How does a protein grip a surface where charged and oily groups sit side by side? This site on SdhE, an FAD assembly factor from Gammaproteobacteria, mixes arginines and glutamates with aromatic and aliphatic side chains, mostly on helices. A binder has to cover nonpolar surface while compensating any charges it takes out of water.

The target sequence: MVDDIELNRLSWHSRRGMLELDVLLVPFVKEAYPNLDAEDQARFRKLLACEDQDMFGWFMRREEPADPDLRRMVTIILDRVQPK

The starting binder, a nanobody of 124 residues: QVQLQESGGGLVQPGGSLRLSCAASGFNFDTGIMSWVRQAPGEGREWVSDIQLKSNRKFYADSVKGRFTIARDNVKNTLYLLMDSLKSDDTAVYYCARYDEDDYSYSLDGIDHWGQGTQVTVSS

Predicted complex (target, then binder):
Amino acid sequence: MVDDIELNRLSWHSRRGMLELDVLLVPFVKEAYPNLDAEDQARFRKLLACEDQDMFGWFMRREEPADPDLRRMVTIILDRVQPK
Amino acid sequence: QVQLQESGGGLVQPGGSLRLSCAASGFNFDTGIMSWVRQAPGEGREWVSDIQLKSNRKFYADSVKGRFTIARDNVKNTLYLLMDSLKSDDTAVYYCARYDEDDYSYSLDGIDHWGQGTQVTVSS
Repeated sequence: MVDDIELNRLSWHSRRGMLELDVLLVPFVKEAYPNLDAEDQARFRKLLACEDQDMFGWFMRREEPADPDLRRMVTIILDRVQPK
Repeated sequence: QVQLQESGGGLVQPGGSLRLSCAASGFNFDTGIMSWVRQAPGEGREWVSDIQLKSNRKFYADSVKGRFTIARDNVKNTLYLLMDSLKSDDTAVYYCARYDEDDYSYSLDGIDHWGQGTQVTVSS
């Protein structure tokens, strides 16, 4: 169980001030992150350490991360918002 | 070895101001996250503020936002917490804290390095 302090800090670090990122990251922290296994939680925290421009390119599917952990997490985030 | 040493605490009246300092050594002061965490008597630890050292992005708990400012001096390897409009609820021991470089757990239990703390008392 992710504690309240961790979620609060993650929520602040997830709000980048850029609409294209915020619409993906902020709901993900609230709705998906607590249910991830420990490895995927670590991957998300690694993603938050990246620059906004890199994440933008990845989420807009213009580039792929070289790092397999980042690539997996970008896939998980995008898959969650895909139409079914 | 990572060393963190806080100073600048003291007794202040409500509405007053203090500047806390954290002298840091033993790590690269331009990467990772540094934090302020506080603990009031008989209470659990409360996150106060983070700074991402590389990007200079700064974050605050709701309870202190607008009143506290985190800052740093890379020449002196010192982290600061500028505290304004202090209230009795701000009374606590304030700790400077840091994760190891590859550990971004965001939980307080995951913090690898703590200072010894500096007491702030807000009392009329």

Every effect described here comes from comparing predicted complexes, so structures and outcomes alike are computed, not measured. Residues are numbered sequentially along each chain, not by an antibody scheme, and CDR1 to CDR3 are the nanobody's variable loops. Each mutant is made from the best design so far and compared with it.

What happens when the binder's CDR3 takes two swaps, Ser105 to Asn and Tyr106 to Arg? Ser105 only grazes target Arg45. Tyr106 lies against target Glu6, Arg9, Leu10, His13 and Arg45, and its backbone hydrogen-bonds to Arg9.

Result: The pair is predicted to be severely damaging, and no reliable docking emerges. Replacing a broad ring with a positive charge between two target arginines is a plausible cause, though Asn105 may contribute.

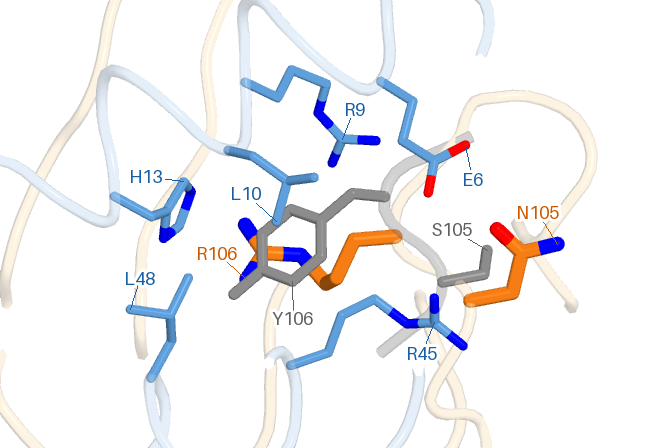
Tyr106 to Arg and Ser105 to Asn, overlaid on the earlier pose near target Arg9, His13 and Arg45, with old side chains gray, new ones orange and target residues blue. Here and below, any dashes link polar atoms that lie close in one sampled model; the text goes by what most predictions agree on, which may be fewer bonds.

How do Ile33 to Leu in CDR1 and Tyr104 to Trp in CDR3 fare? Ile33 just reaches target His13, while Tyr104 rests on target Arg45 and Ala49 and makes a backbone hydrogen bond to Arg45.

Result: The swaps are predicted to be tolerated, with no clear gain, so the starting design stays. Leu33 settles against His13, which also gains a hydrogen bond from binder Tyr106. Trp104 keeps the backbone bond and the Ala49 contact but loses the packing on Arg45. Gains and losses may cancel.

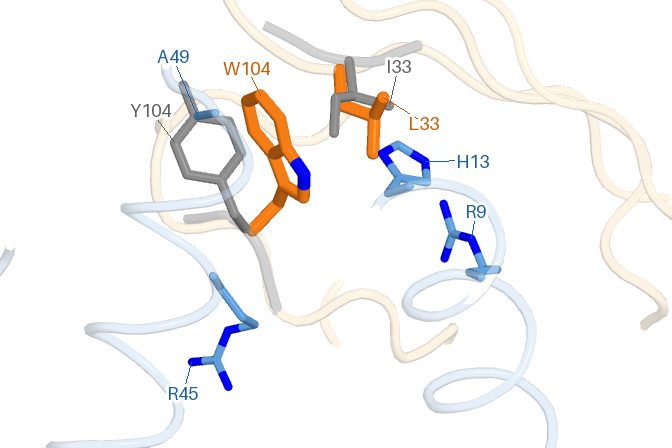
Tyr104 to Trp and Ile33 to Leu, with target Arg9, His13, Arg45 and Ala49.

What about Arg57 to Glu in CDR2, with Leu108 to Ile in CDR3? Arg57 hydrogen-bonds to the backbone of target Arg15 and lies along target Arg16 despite their like charges. Leu108 contacts target Ile5.

Result: The modelled interaction gets much weaker, and the binder cannot be placed with confidence. Arg57's contacts may be worth more than relief of the repulsion, or isoleucine's different branching may fit poorly.

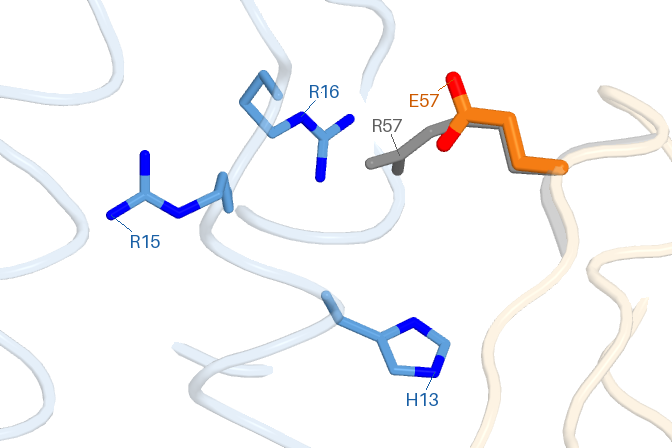
Arg57 to Glu, overlaid on the earlier pose beside target His13, Arg15 and Arg16.

What follows from Tyr104 to Phe and Ser107 to Arg, both in CDR3? Tyr104 covers target Arg45 and Ala49, and Ser107 brushes target Asp3, Glu6 and Arg9.

Result: This mutant is predicted to be damaging. With no dependable complex to inspect, contacts cannot tell us whether the missing ring hydroxyl or the bulky new charge is responsible.

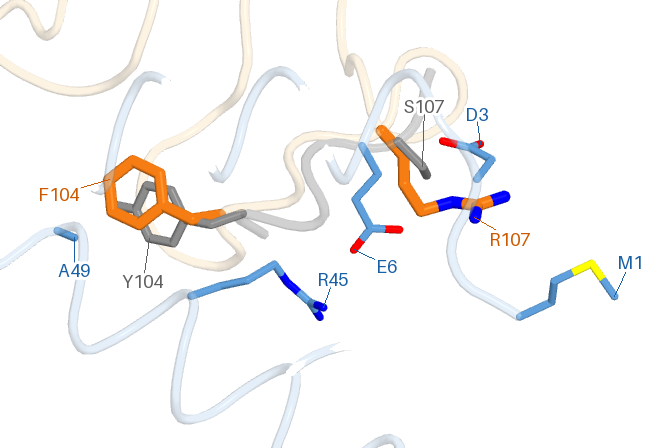
Tyr104 to Phe and Ser107 to Arg, with target Asp3, Glu6, Arg45 and Ala49.

How does the binder respond to Phe59 to Val in CDR2 and Asp103 to Asn in CDR3? Phe59 sits against target Trp12 and His13, whereas Asp103 has no consistent partner on the target.

Result: The modelled interaction gets stronger, and both swaps are carried forward. Val59 still touches both rings, and binder Lys54 gains packing and a salt bridge with target Glu51, although binder Tyr106 stops packing against target Arg9. The new bridge may help, but neither swap can take the credit alone.

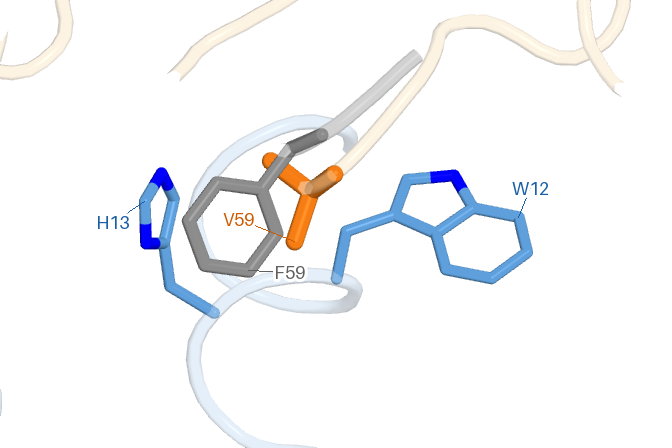
Phe59 to Val beside target Trp12 and His13.

What comes of Gln52 to Val and Arg57 to Trp in CDR2? Binder Gln52 leans on target His13. Arg57 now lies along target Arg16, hydrogen-bonds to its backbone and forms a salt bridge with the target's Asp52.

Result: The combination is predicted to be damaging. Val52 meets target Ala49, Trp57 covers His13 and Arg16, and binder Asp62 reaches target Trp12. However, Arg57's polar bonds and binder Lys54's bridge disappear, and the added packing apparently does not repay them.

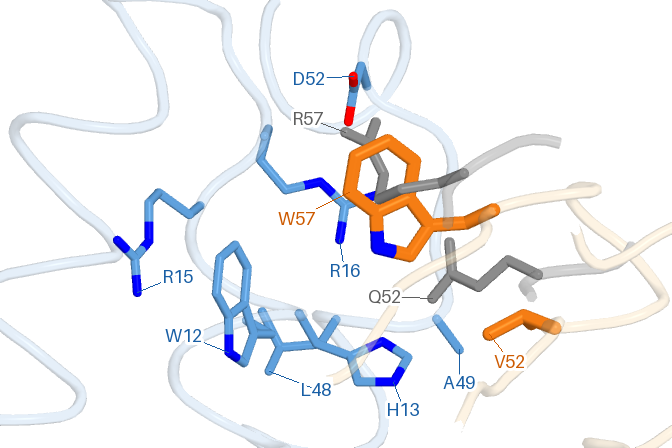
Arg57 to Trp and Gln52 to Val, with target His13, Arg16, Ala49 and Asp52.

What if CDR1 receives Ile33 to Gln and Ser35 to Trp? Ile33 skims target His13, and the small Ser35 hydrogen-bonds to target Arg9.

Result: A far weaker modelled interaction follows, with no trustworthy binding arrangement. Tryptophan may be too large for the space beside Arg9, though its effect is not separated from that of Gln33.

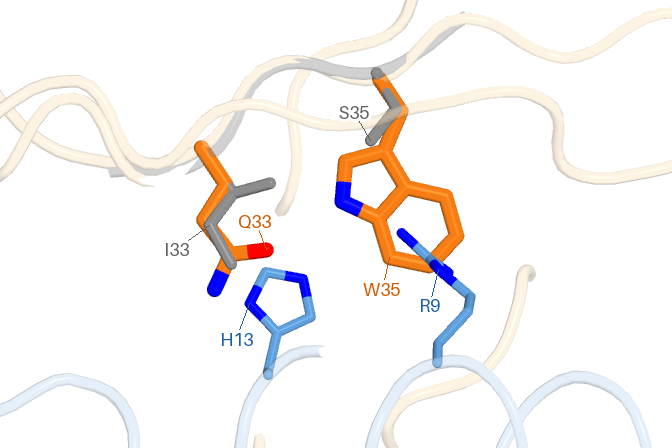
Ser35 to Trp and Ile33 to Gln, overlaid on the earlier pose near target Arg9 and His13.

What do two added positive charges do, through Gln52 to Lys and Tyr104 to Lys? Gln52 contacts target His13. Tyr104 now spans target Arg45, Lys46 and Ala49, with its backbone bonded to Arg45.

Result: They are predicted to be highly damaging, and the binder's position becomes uncertain. Lys104 would face two positive target side chains, so repulsion and lost ring packing are reasonable suspects.

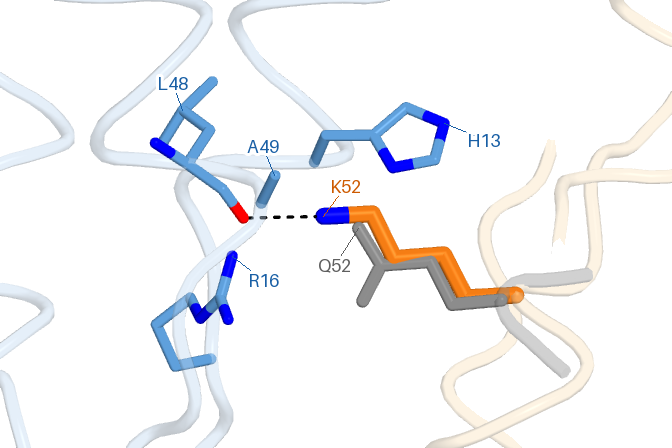
Gln52 to Lys among target His13, Arg16, Leu48 and Ala49.

Where do Ile33 to Trp in CDR1 and Tyr99 to Glu in CDR3 lead? Ile33 makes only glancing contact with target His13, while Tyr99 both rests on target Arg9 and hydrogen-bonds to it.

Result: This pair is predicted to be advantageous and joins the best design so far. Trp33 presses against His13, Glu99 forms a salt bridge with Arg9, and binder Tyr106 regains its packing there, while binder Lys54 leaves target Glu51. Fuller coverage of this helix may explain the gain.

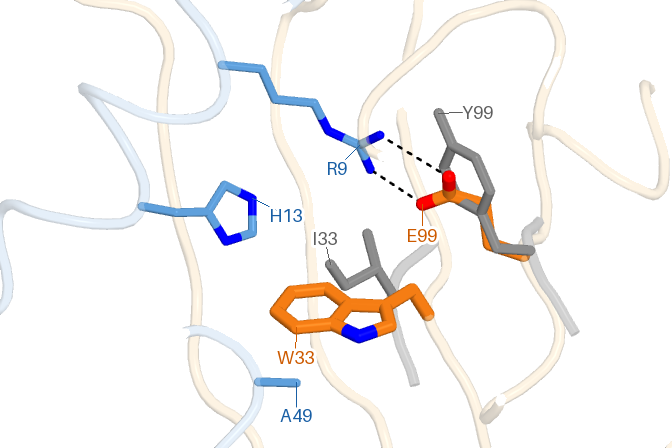
Tyr99 to Glu and Ile33 to Trp, with target Arg9, His13 and Ala49.

How does Gln52 to Lys behave alongside Tyr104 to Val? Gln52 now hydrogen-bonds to the backbone of target Ala49, and Tyr104 still spans target Arg45, Lys46 and Ala49.

Result: The modelled interaction weakens sharply. Lys52 keeps the hydrogen bond and even adds a salt bridge to target Glu51, but Val104 scarcely reaches Arg45 and loses its backbone bond. Valine is probably too short to stand in for the ring.

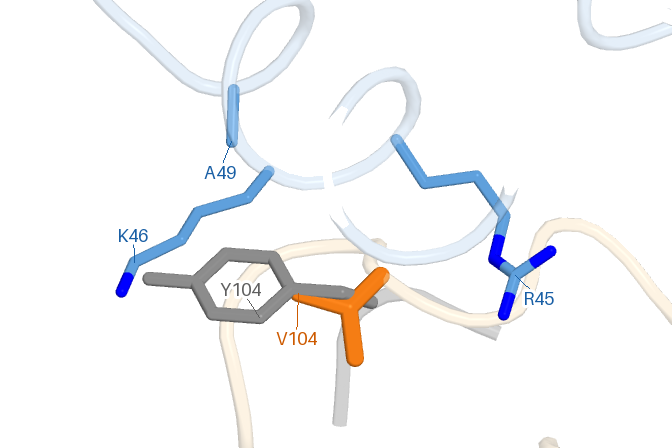
Tyr104 to Val opposite target Arg45, Lys46 and Ala49.

What is the effect of Glu99 to Asp with Ser107 to Ile? Glu99 pairs with the charge of target Arg9, and Ser107 lightly touches target Glu6 and Arg9.

Result: Together they are predicted to be damaging. Ile107 gains packing against Glu6, but Asp99, one carbon shorter than glutamate, loses the salt bridge. An acid left in the interface without a close partner may be costly, as may the extra bulk at 107.

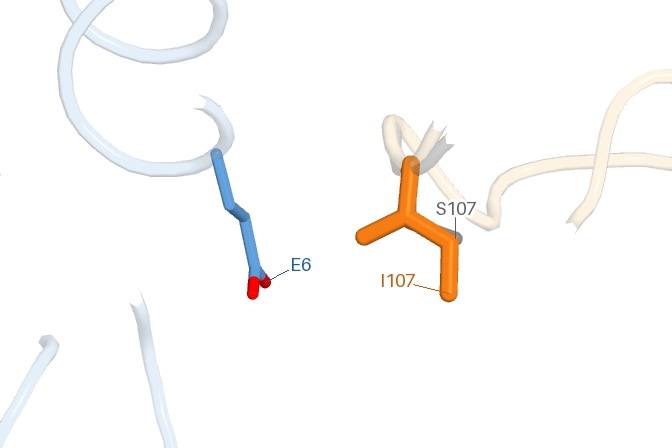
Ser107 to Ile next to target Glu6.

What happens with Gln52 to Asn and Tyr106 to Arg? Gln52 bonds to the backbone of target Ala49, while Tyr106 nestles among target Arg9, Leu10, His13 and Arg45.

Result: The modelled interaction gets much weaker, and the binder shifts on the target. Asn52 holds no steady contact, and Arg106 only brushes Arg45. The shorter amide probably lacks reach, and arginine again seems ill suited to the tyrosine's positive surroundings.

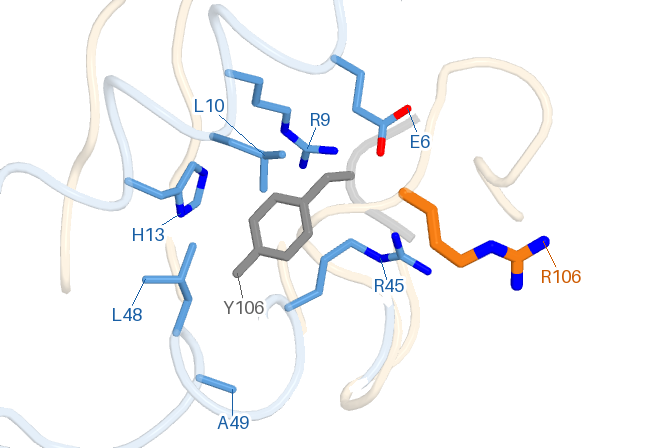
Tyr106 to Arg, with target Arg9, Leu10, His13 and Arg45.

How about Gln52 to Glu with Val59 to Phe, which restores the starting ring? Gln52 donates a hydrogen bond to target Ala49's backbone, and Val59 contacts target Trp12 and His13.

Result: The mutant is predicted to be damaging. Phe59 keeps both contacts and binder Tyr106 gains a hydrogen bond to His13, but Glu52 hardly touches Ala49 and binder Arg57 no longer packs against target Arg16. A likely factor is that charged glutamate, unlike glutamine, cannot donate a hydrogen bond to a backbone carbonyl.

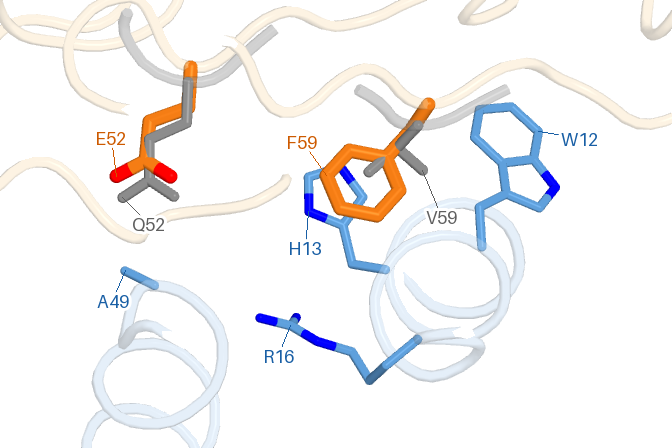
Val59 to Phe and Gln52 to Glu, with target Trp12, His13, Arg16 and Ala49.

What do Ser35 to Pro and Tyr104 to Asp bring? Ser35 by now only grazes target Arg9. Tyr104 covers target Ala49 and the positively charged Arg45 and Lys46.

Result: The predicted damage is large. Pro35 remains a marginal contact, and Asp104 retains the backbone bond to Arg45 but none of the packing. No salt bridge appears, which suggests that opposite charge is no substitute for a ring here. Proline may also strain the binder's backbone.

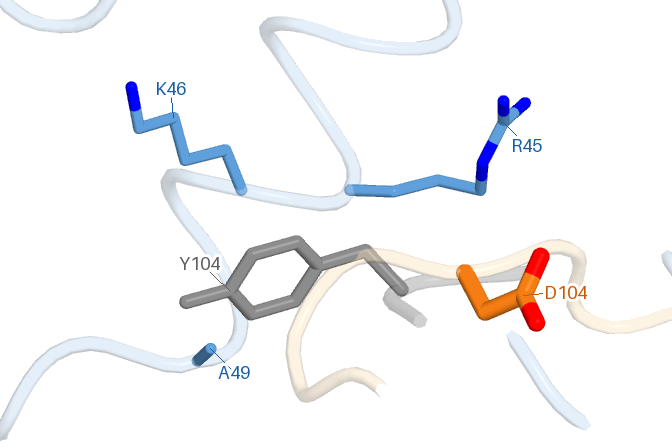
Tyr104 to Asp facing target Arg45, Lys46 and Ala49.

What if Val59 to Phe comes with Glu99 to Ile? Val59 lies against target Trp12 and His13, and Glu99 holds its salt bridge to target Arg9.

Result: The modelled interaction gets stronger, making this the best design so far. Phe59 covers the same rings, and Ile99 hardly touches Arg9. Yet Arg9 gains packing from binder Asp50 and a backbone hydrogen bond from binder Ser105, while binder Tyr106 reaches target Glu6. Such neighbouring contacts may outweigh the lost bridge. Since Phe59 appears here too, Glu52 looks the likelier culprit in the earlier pairing.

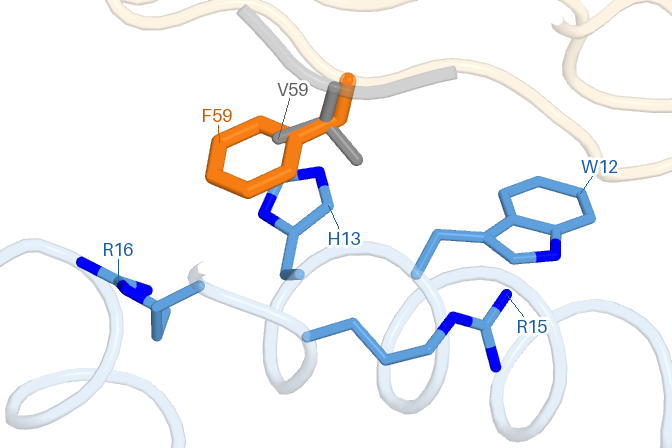
Val59 to Phe, with target Trp12, His13, Arg15 and Arg16.

How do Ser105 to Met and Tyr106 to Lys compare? Ser105's backbone bonds to target Arg9. Tyr106 contacts target Glu6, Arg9, Leu10, His13 and Arg45, and hydrogen-bonds to His13.

Result: These swaps are predicted to be strongly damaging. Met105 takes over much of the tyrosine's surface, leaving Lys106 at the fringe. Binder Tyr104 gains contacts with target His13 and Leu48 but gives up target Lys46 and its backbone bond to Arg45. The rearranged loop apparently cannot replace the original fit.

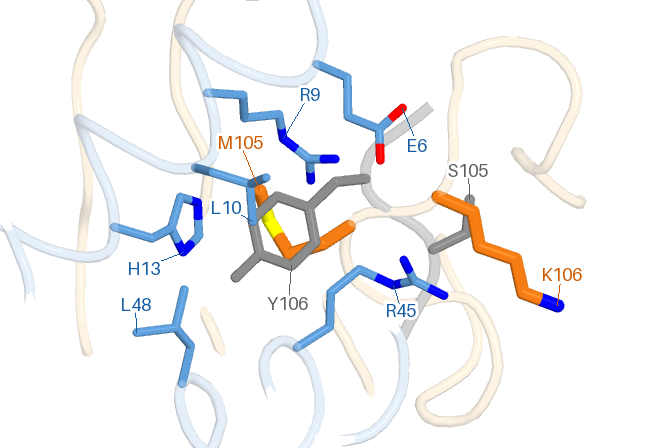
Tyr106 to Lys and Ser105 to Met, with target Arg9, Leu10, His13, Arg45 and Leu48.

What happens if CDR1's tryptophan changes places, through Trp33 to Thr and Ser35 to Trp? Trp33 rests on target His13, and Ser35 sits at the edge of target Arg9.

Result: The modelled interaction becomes far weaker, and no convincing complex forms. Both mutants carrying Trp35 end this way, which hints at crowding, though each also changes position 33.

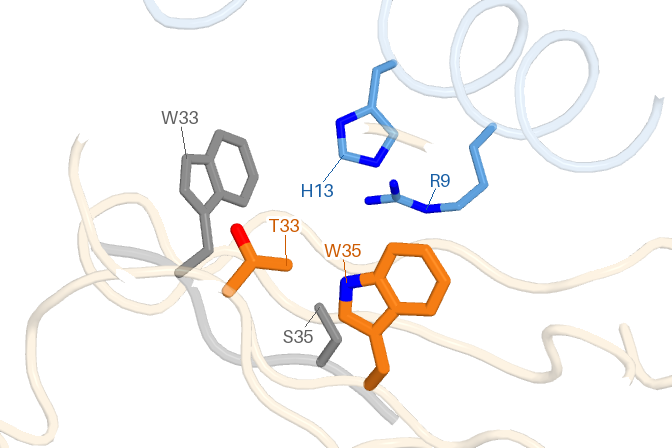
Ser35 to Trp and Trp33 to Thr near target Arg9 and His13.

The best design overall carries Ile33 to Trp, Tyr99 to Ile and Asp103 to Asn, with position 59 back at phenylalanine. Its modelled interaction is far stronger than the starting design's, and its interface is predicted with moderate confidence.

Its sequence: QVQLQESGGGLVQPGGSLRLSCAASGFNFDTGWMSWVRQAPGEGREWVSDIQLKSNRKFYADSVKGRFTIARDNVKNTLYLLMDSLKSDDTAVYYCARIDEDNYSYSLDGIDHWGQGTQVTVSS

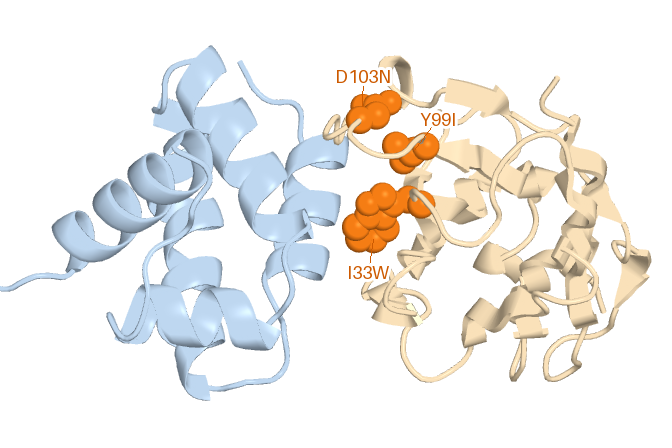
The whole final complex, with the target pale blue, the binder pale orange and side chains that differ from the start as orange spheres.

The predictions favor a binder that lays aromatic rings across the target's helices. Tyr106 covers target Glu6, Arg9, Leu10, His13 and Arg45, while Tyr104, where tryptophan also appears tolerated, covers target Arg45, Lys46 and Ala49. Binder Trp33, Phe59 and framework Trp47 gather around target Trp12 and His13, although valine can also serve at 59. Binder Leu108 supplies an aliphatic partner for target Ile5.

Among polar contacts, the favored design uses Asp50 to pair with target Arg9 and His13, Asp62 to bridge to target Arg15, and Gln52 to donate a hydrogen bond to target Ala49's backbone. It keeps Arg57 against target Arg16 despite the like charge, and a small serine at 35. Position 99 needs no salt bridge, since isoleucine and glutamate both appear in advantageous mutants.

Because the swaps come in pairs, single-position lessons remain inferences. Within that limit, the predictions argue against a positive charge at binder position 106, a nonaromatic side chain at 104, tryptophan or proline at 35, and giving up Gln52 or Arg57.